# Minibinder replacements against an AraC/XylS-type helix-turn-helix protein

The target was an HTH araC/xylS-type domain-containing protein from a Bacteroidota bacterium, and the sequence used may represent one domain of it.

Target sequence: MKPSKHEHDLVLKAIIEHYTSTQFTAQRLAEIIGITEKRLNDICHTHFGKTPARLIQNYRIQRALEYHAEMGEENFNCILVGFDNHRRYVTALKKYRSTLKQ

The binder was a helical minibinder of 86 residues.

Starting sequence: MDLEELIRRARRVIRQGRKLAKSVGKAMLRKVRRVERLLAAVEAGDDDAIDELEDAVAEMEIIVRGFRIVLRLKRRRIREELGDDQ

Computed backbone of the complex, before any changes:
Amino acid sequence: MKPSKHEHDLVLKAIIEHYTSTQFTAQRLAEIIGITEKRLNDICHTHFGKTPARLIQNYRIQRALEYHAEMGEENFNCILVGFDNHRRYVTALKKYRSTLKQ
Amino acid sequence: MDLEELIRRARRVIRQGRKLAKSVGKAMLRKVRRVERLLAAVEAGDDDAIDELEDAVAEMEIIVRGFRIVLRLKRRRIREELGDDQ
Repeated sequence: MKPSKHEHDLVLKAIIEHYTSTQFTAQRLAEIIGITEKRLNDICHTHFGKTPARLIQNYRIQRALEYHAEMGEENFNCILVGFDNHRRYVTALKKYRSTLKQ
Repeated sequence: MDLEELIRRARRVIRQGRKLAKSVGKAMLRKVRRVERLLAAVEAGDDDAIDELEDAVAEMEIIVRGFRIVLRLKRRRIREELGDDQ
């Protein structure tokens, strides 16, 4: 079955609602919206061109960059955007930056 | 900063951190438990733990303050996704 606009919106809403939880994963996302991980992969590929895990990671990094700008670096901690350790956050940030088009 | 004020700050961030753990998860509980262990050591007279307790408390204060902003922005973004023009 082809992904619909409704399923696209459910994925976005779940990510926006839950990304700050360090226990929020692609598997959890599928559970929350009531679909299989296979279908979640299809939805995310079709609508976002990314795996669900990559989409969640990118959303967290995008929010981290927004929050750095708003609250200042001294007031930011990666747990605010759902990363449970700094090394994982730094790795994700480097990967995000390396994939940006010039 | 005197020791009594550090102890008061530690107790406060422990309470606030446990509350936030409901939305953040086990990573927050690990930070709370670290503050609890350091506080217990300081209260037992381990003066070598005071600097580490202050660092842990300061980190938690930053996290608690930051979450107020994060939760406000999350609620705004969810509202925007429910049907308002962007």

The site on the target comprised a helical stretch from Asp9 to His18, the loop from Tyr19 to Gln23, and a helical face bearing Arg63, Glu66, Tyr67 and Met71. It continued through Asn75 and Asn77 to the hydrophobic pair Ile79 and Leu80, and on to Asp84. The starting binder laid its third helix across much of this surface, while the end of its first helix and the start of its second met the target's Thr22, Gln23, Ile79 and Asp84.

All structures and effects on binding described here were predicted by computation, and none was measured. Each mutant was made from, and compared with, the best design up to that point, called the working design.

## The second helix beside target Ile79

The replacement p.Ala27Lys, early in the binder's second helix, was predicted to diminish binding. Alanine had rested against target Thr22, Ile79 and Asp84. Lysine kept those neighbours and added a hydrogen bond to the backbone of target Asp84, and a distant salt bridge appeared between binder Asp85 and target Lys13. However, binder Met28 lost its packing against target Ile79. The long side chain may have disturbed the seating of the helix, and alanine was retained.

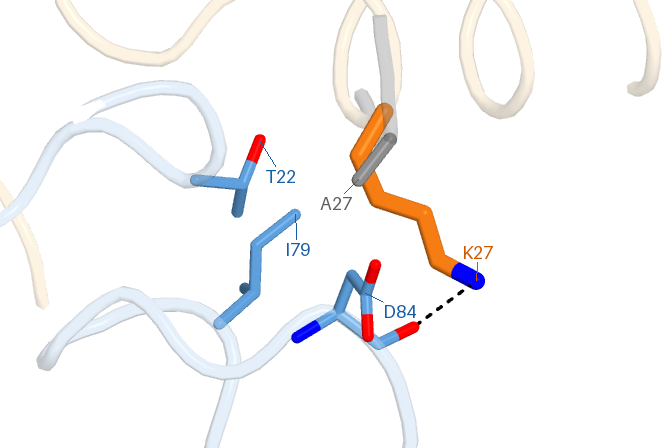
The p.Ala27Lys replacement is shown with the old side chain in gray, the new one in orange, and target Thr22, Ile79 and Asp84 in blue. Only one of the repeated predictions is pictured each time, with dashes for its possible hydrogen bonds; the text follows the consensus of the predictions, so the two can differ.

A mutant combining p.Lys31Met and p.Asp84Leu was expected to be a weaker binder and was set aside. Binder Lys31 had lain against target Ile79, which methionine only grazed, and binder Met28 also lost its hold on that residue. The binder's own position 84, in its terminal loop, made no lasting target contact as either aspartate or leucine. Looser packing around target Ile79 was a plausible cause, although neither replacement was tested alone.

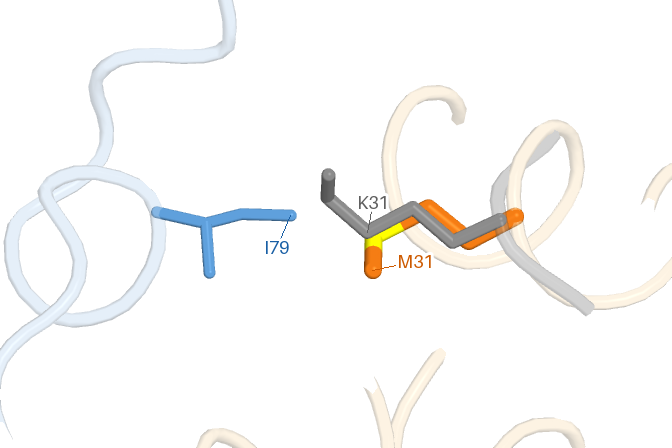
The p.Lys31Met replacement is shown beside target Ile79.

## Along the third helix

With p.Leu73Asp, the modelled interface improved. Leucine had simply packed against target Tyr67, whereas aspartate kept that contact and also formed a hydrogen bond to the tyrosine. Farther along the helix, binder Leu82 gained contact with target Asp9. A carboxylate is a good partner for a tyrosine hydroxyl, and this apparently outweighed the cost of placing a negative charge near target Glu66. The mutant became the working design.

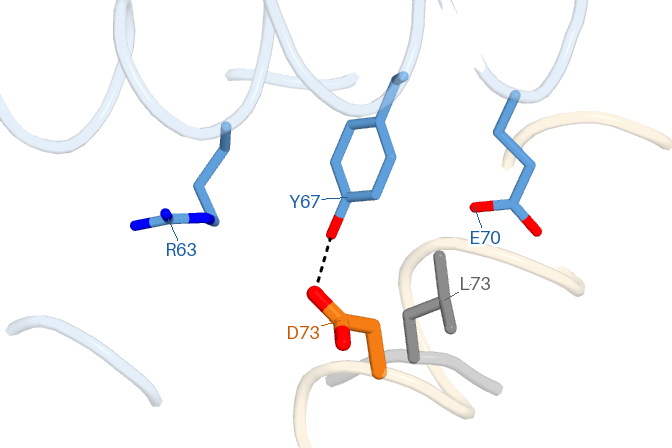
The p.Leu73Asp replacement is shown among target Arg63, Tyr67 and Glu70.

Together, p.Ile63His and p.Phe67Val were predicted to diminish binding greatly. Binder Ile63 had covered target Asn77 and Ile79, and binder Phe67 had spanned target Thr20, Ile79 and Leu80. Both new side chains reached only Leu80. Binder Val24 also lost its hydrogen bonds to target Thr22 and its contact with Ile79. A more polar residue and a smaller one probably broke up the hydrophobic centre of the interface, though their shares of the damage could not be separated. Neither was kept.

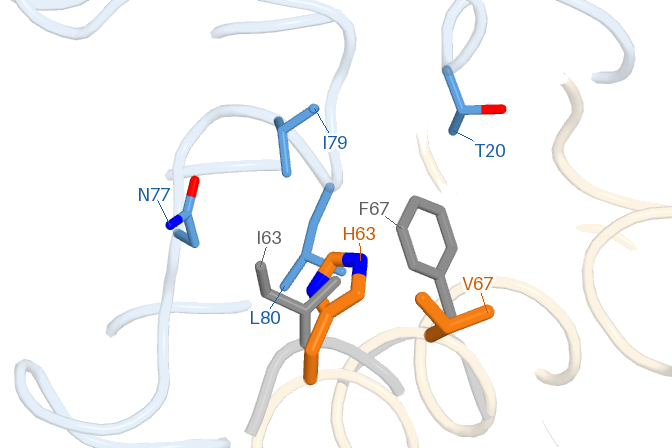
The p.Ile63His and p.Phe67Val replacements are shown with target Thr20, Asn77, Ile79 and Leu80.

Predicted binding was essentially unchanged by p.Ile62Phe. Isoleucine and phenylalanine both leaned on target Asn75, and the ring found no additional partner. Extra hydrophobic bulk seemed to offer little against this polar residue, so the working design kept Ile62.

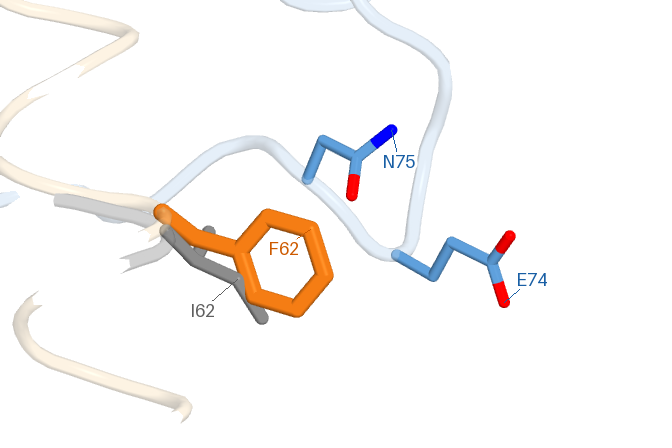
The p.Ile62Phe replacement is shown next to target Glu74 and Asn75.

## The helix ends and the target's hydrophobic side chains

The pairing of p.Val24Leu with p.Lys31Arg was predicted to boost binding. At the end of the binder's first helix, valine had touched target Ile79 and made backbone hydrogen bonds to target Thr22. Leucine exchanged these for packing against target Thr20 and Leu80. The backbone of binder Ser23 gained a hydrogen bond to Thr20, while binder Phe67 lost contact with that threonine. Binder Arg31 lay against target Ile79 much as lysine had.

The rearrangement suggested that leucine's longer reach suited this hydrophobic patch, but the gain could be assigned only to the pair. Both replacements joined Asp73 in the working design.

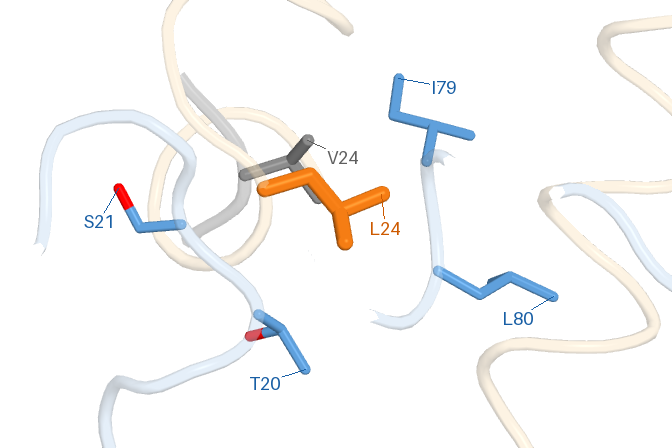
The p.Val24Leu replacement is shown with target Thr20, Ser21, Ile79 and Leu80.

Near the end of the third helix, p.Ile78Leu was expected neither to help nor to hurt. Leucine preserved isoleucine's contacts with target Ile16 and Glu17 and also reached Lys13. The two isomers appeared to serve this surface equally well, and Ile78 stayed.

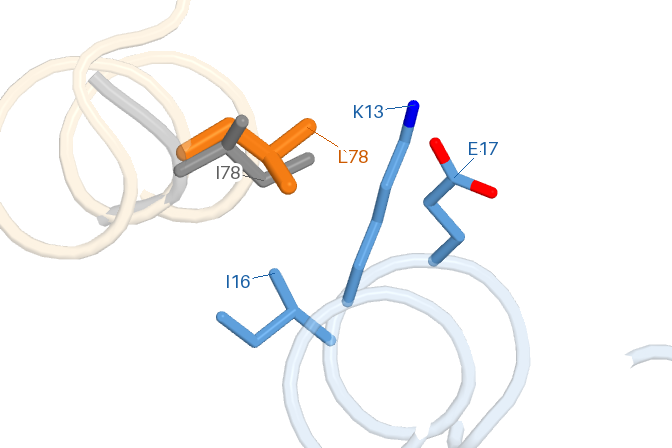
The p.Ile78Leu replacement is shown against target Lys13, Ile16 and Glu17.

The modelled interface deteriorated with p.Met28Leu, near the start of the second helix. In the working design, methionine only brushed target Ile79, and leucine did the same. Binder Leu24 even gained a backbone-to-backbone hydrogen bond with target Thr22. The contacts did not explain the decline, and methionine was retained.

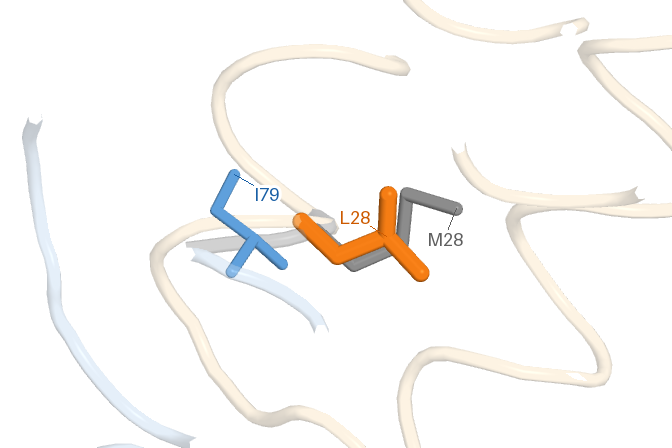
The p.Met28Leu replacement is shown near target Ile79.

## The turn between the first two helices and the target's polar rim

A mutant carrying p.Ala27Tyr and p.Arg65Ser was expected to bind more weakly. Tyrosine gave up alanine's contact with target Ile79, lying instead against target Thr22 and Asp84 and hydrogen bonding to the latter. Binder Arg30 lost its salt bridge to that aspartate, although binder Leu24 gained a backbone hydrogen bond with Thr22. On the third helix, serine did not maintain arginine's hydrogen bond to target Asn75. Crowding at position 27 would agree with the lysine result, but either replacement could have contributed, and both were dropped.

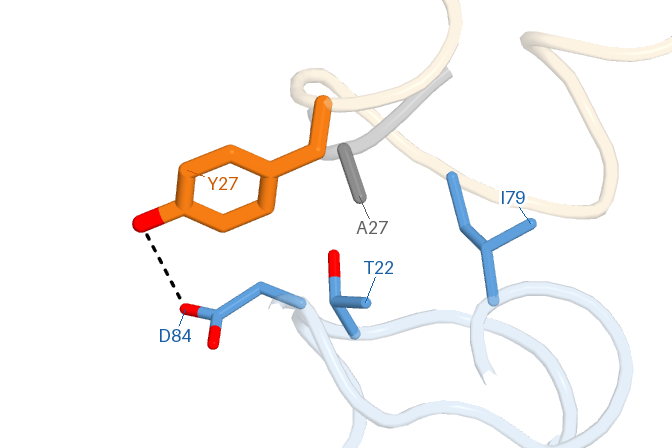
The p.Ala27Tyr replacement is shown with target Thr22, Ile79 and Asp84.

Shortening the neighbouring side chain through p.Lys26Ala left predicted binding about level. Alanine preserved both the backbone hydrogen bond to target Gln23 and the packing against it. The position therefore seemed to work through atoms in or near its main chain, with little need for lysine's charge. The working design remained as it was.

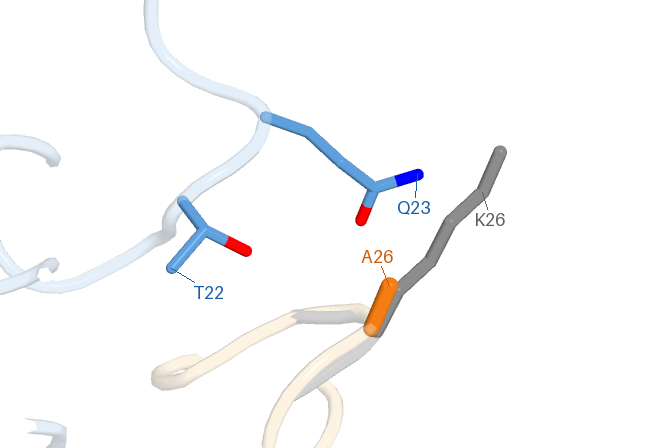
The p.Lys26Ala replacement is shown beside target Thr22 and Gln23.

In the turn itself, p.Gly25Tyr was expected to hurt severely. Glycine had made only glancing contact with target Ser21, Thr22 and Gln23. Tyrosine settled against Gln23, but binder Lys26 lost its backbone hydrogen bond to that residue and binder Leu24 came away from target Leu80. Glycine permits tight turns and close approaches that other residues resist, so it probably helped to position both neighbours. It was kept.

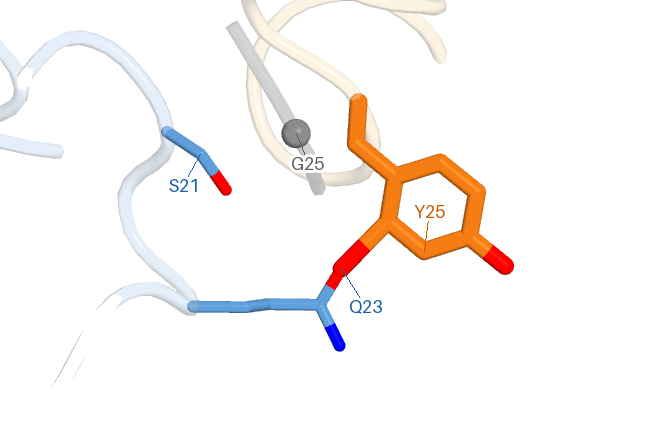
The p.Gly25Tyr replacement is shown with target Ser21 and Gln23.

On the third helix, p.Arg65His made no appreciable difference to predicted binding and was not adopted. Histidine lost the hydrogen bond to target Asn75 and found no stable substitute, while binder Leu24 gained a backbone hydrogen bond with target Thr22. The arginine's bond thus looked dispensable. This pointed toward tyrosine as the liability in the earlier Tyr27 and Ser65 mutant, without proving it.

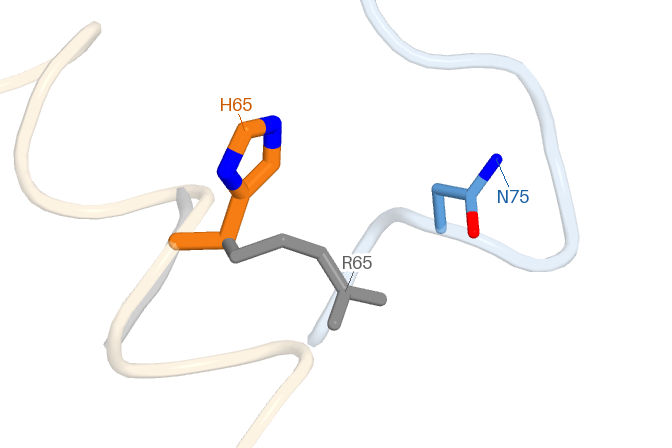
The p.Arg65His replacement is shown near target Asn75.

The p.Leu24His mutant was expected to be a weaker binder. Histidine hydrogen bonded to target Thr20 and, through its backbone, to Thr22, but it surrendered leucine's packing against target Thr20 and Leu80. Binder Ser23 also lost its backbone bonds to target Thr20 and Ser21, as did binder Lys26 to target Gln23. The new polar contacts apparently could not make up for a hydrophobic anchor and the backbone pairing around it, so Leu24 remained.

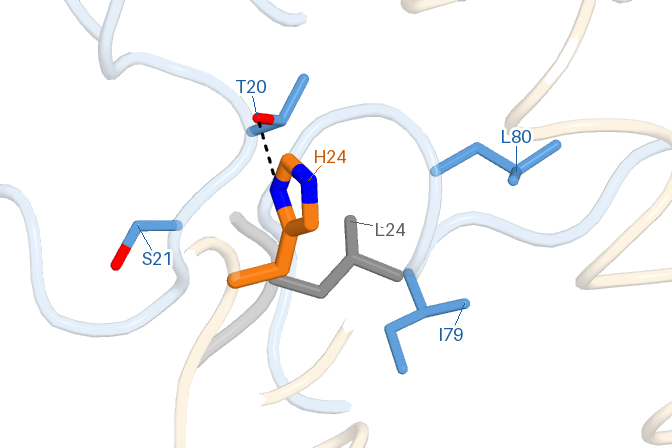
The p.Leu24His replacement is shown among target Thr20, Ser21, Ile79 and Leu80.

When p.Ala27Leu was combined with p.Met28Gln, the modelled interface deteriorated sharply. Leucine at position 27 met target Thr22 and Asp84 in place of Ile79, while glutamine pressed on Ile79 more closely than methionine had. Binder Ser23 lost its bonds to target Thr20 and Ser21, and binder Leu24 lost target Leu80. As with lysine and tyrosine, a residue larger than alanine may have displaced the turn, although the glutamine could also have been responsible. Neither replacement was carried forward.

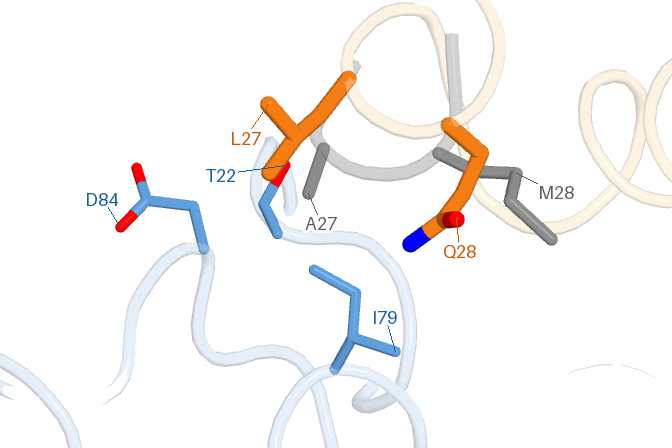
The p.Ala27Leu and p.Met28Gln replacements are shown with target Thr22, Ile79 and Asp84.

The combination of p.Met28Arg and p.Ile69Asn was predicted to diminish binding markedly and was discarded. Arginine lay against target Ile79 and hydrogen bonded to the backbones of target Thr20 and Ile79, and binder Phe67 regained contact with Thr20. Once more, however, binder Ser23 lost its backbone bonds and binder Leu24 left target Leu80. On the third helix, asparagine scarcely reached target Met71, which isoleucine had covered. Arginine may have intruded on the turn while asparagine removed useful hydrophobic contact, but the two effects were not isolated.

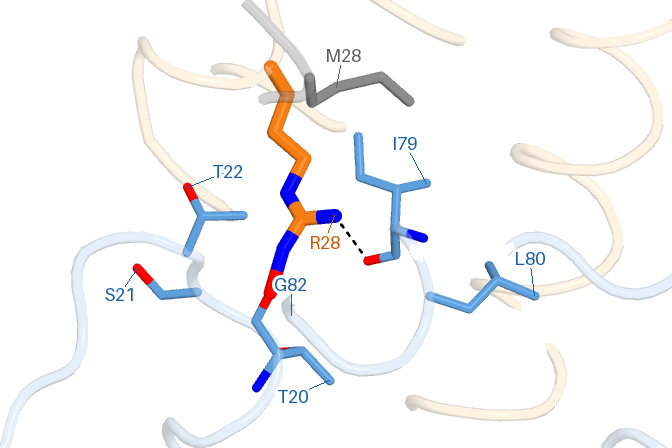
The p.Met28Arg replacement is shown with target Thr20, Ser21, Thr22, Ile79, Leu80 and Gly82.

## The charged edges

In the binder's terminal loop, p.Asp84Tyr had a neutral predicted effect. Binder Asp84 formed a salt bridge with target Lys13 in this working design, and tyrosine packed against the same lysine instead. An aromatic ring can lie along lysine's aliphatic stem, so one modest interaction may have stood in for another. Aspartate was retained.

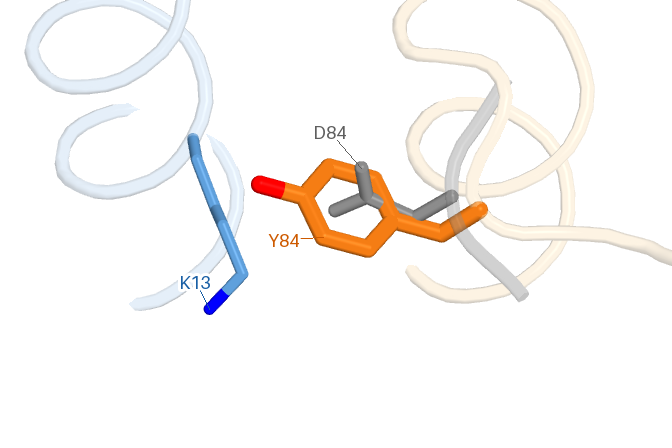
The binder's p.Asp84Tyr replacement is shown beside target Lys13.

A mutant with p.Arg30Asn and p.Ile78His was expected to bind about as well as the working design. Asparagine lost the salt bridge to target Asp84 and made no persistent contact of its own. Histidine kept isoleucine's contact with target Ile16, reached Lys13, and replaced packing against Glu17 with a hydrogen bond. Both changes may have been minor, or a loss may have offset a gain. The pair was not adopted.

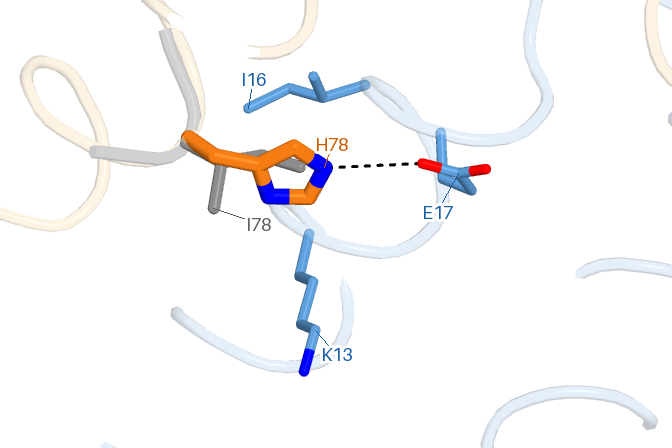
The p.Ile78His replacement is shown against target Lys13, Ile16 and Glu17.

## The interface as a whole

The best design overall carried p.Val24Leu, p.Lys31Arg and p.Leu73Asp. It was expected to be a much stronger binder than the starting design, and its interface was predicted with confidence.

Final sequence: MDLEELIRRARRVIRQGRKLAKSLGKAMLRRVRRVERLLAAVEAGDDDAIDELEDAVAEMEIIVRGFRIVLRDKRRRIREELGDDQ

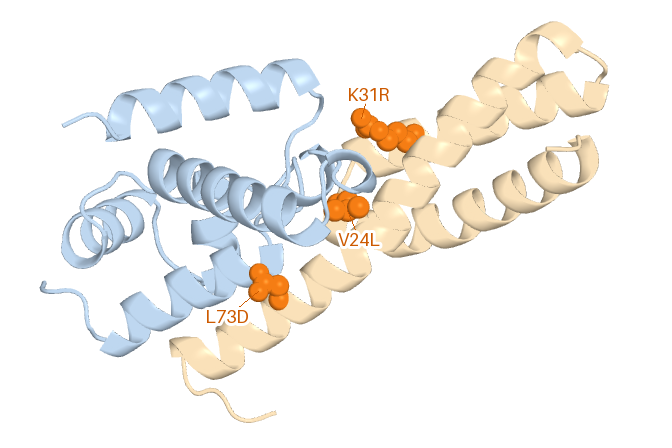
The whole final complex is shown with the target in pale blue, the binder in pale orange, and the side chains that differ from the start as orange spheres.

The predictions favored hydrophobic cover for target Ile79 and Leu80, supplied by binder Leu24, Ile63 and Phe67, with Arg31 and the unvaried Val70 alongside. They also favored a compact turn, with Gly25 followed by a small Ala27 and a flexible Met28, in which the backbones of binder Ser23 and Lys26 bonded to the target loop. At binder position 73, an aspartate able to hydrogen bond to target Tyr67 was preferred to leucine. Binder Glu59, Lys74 and Arg77 supplied further polar contacts, but their importance went untested.

Binder positions 26, 62, 65, 78 and 84 each tolerated a single replacement without predicted gain. The changes to avoid, on these predictions, were bulk at positions 25 and 27, a polar ring at 24, and replacement of Met28. Paired mutants also cautioned against smaller or more polar residues at 63, 67 and 69. New hydrogen bonds near the turn did not rescue mutants that lost packing against target Ile79 or Leu80, so the models favored preserving that packing first.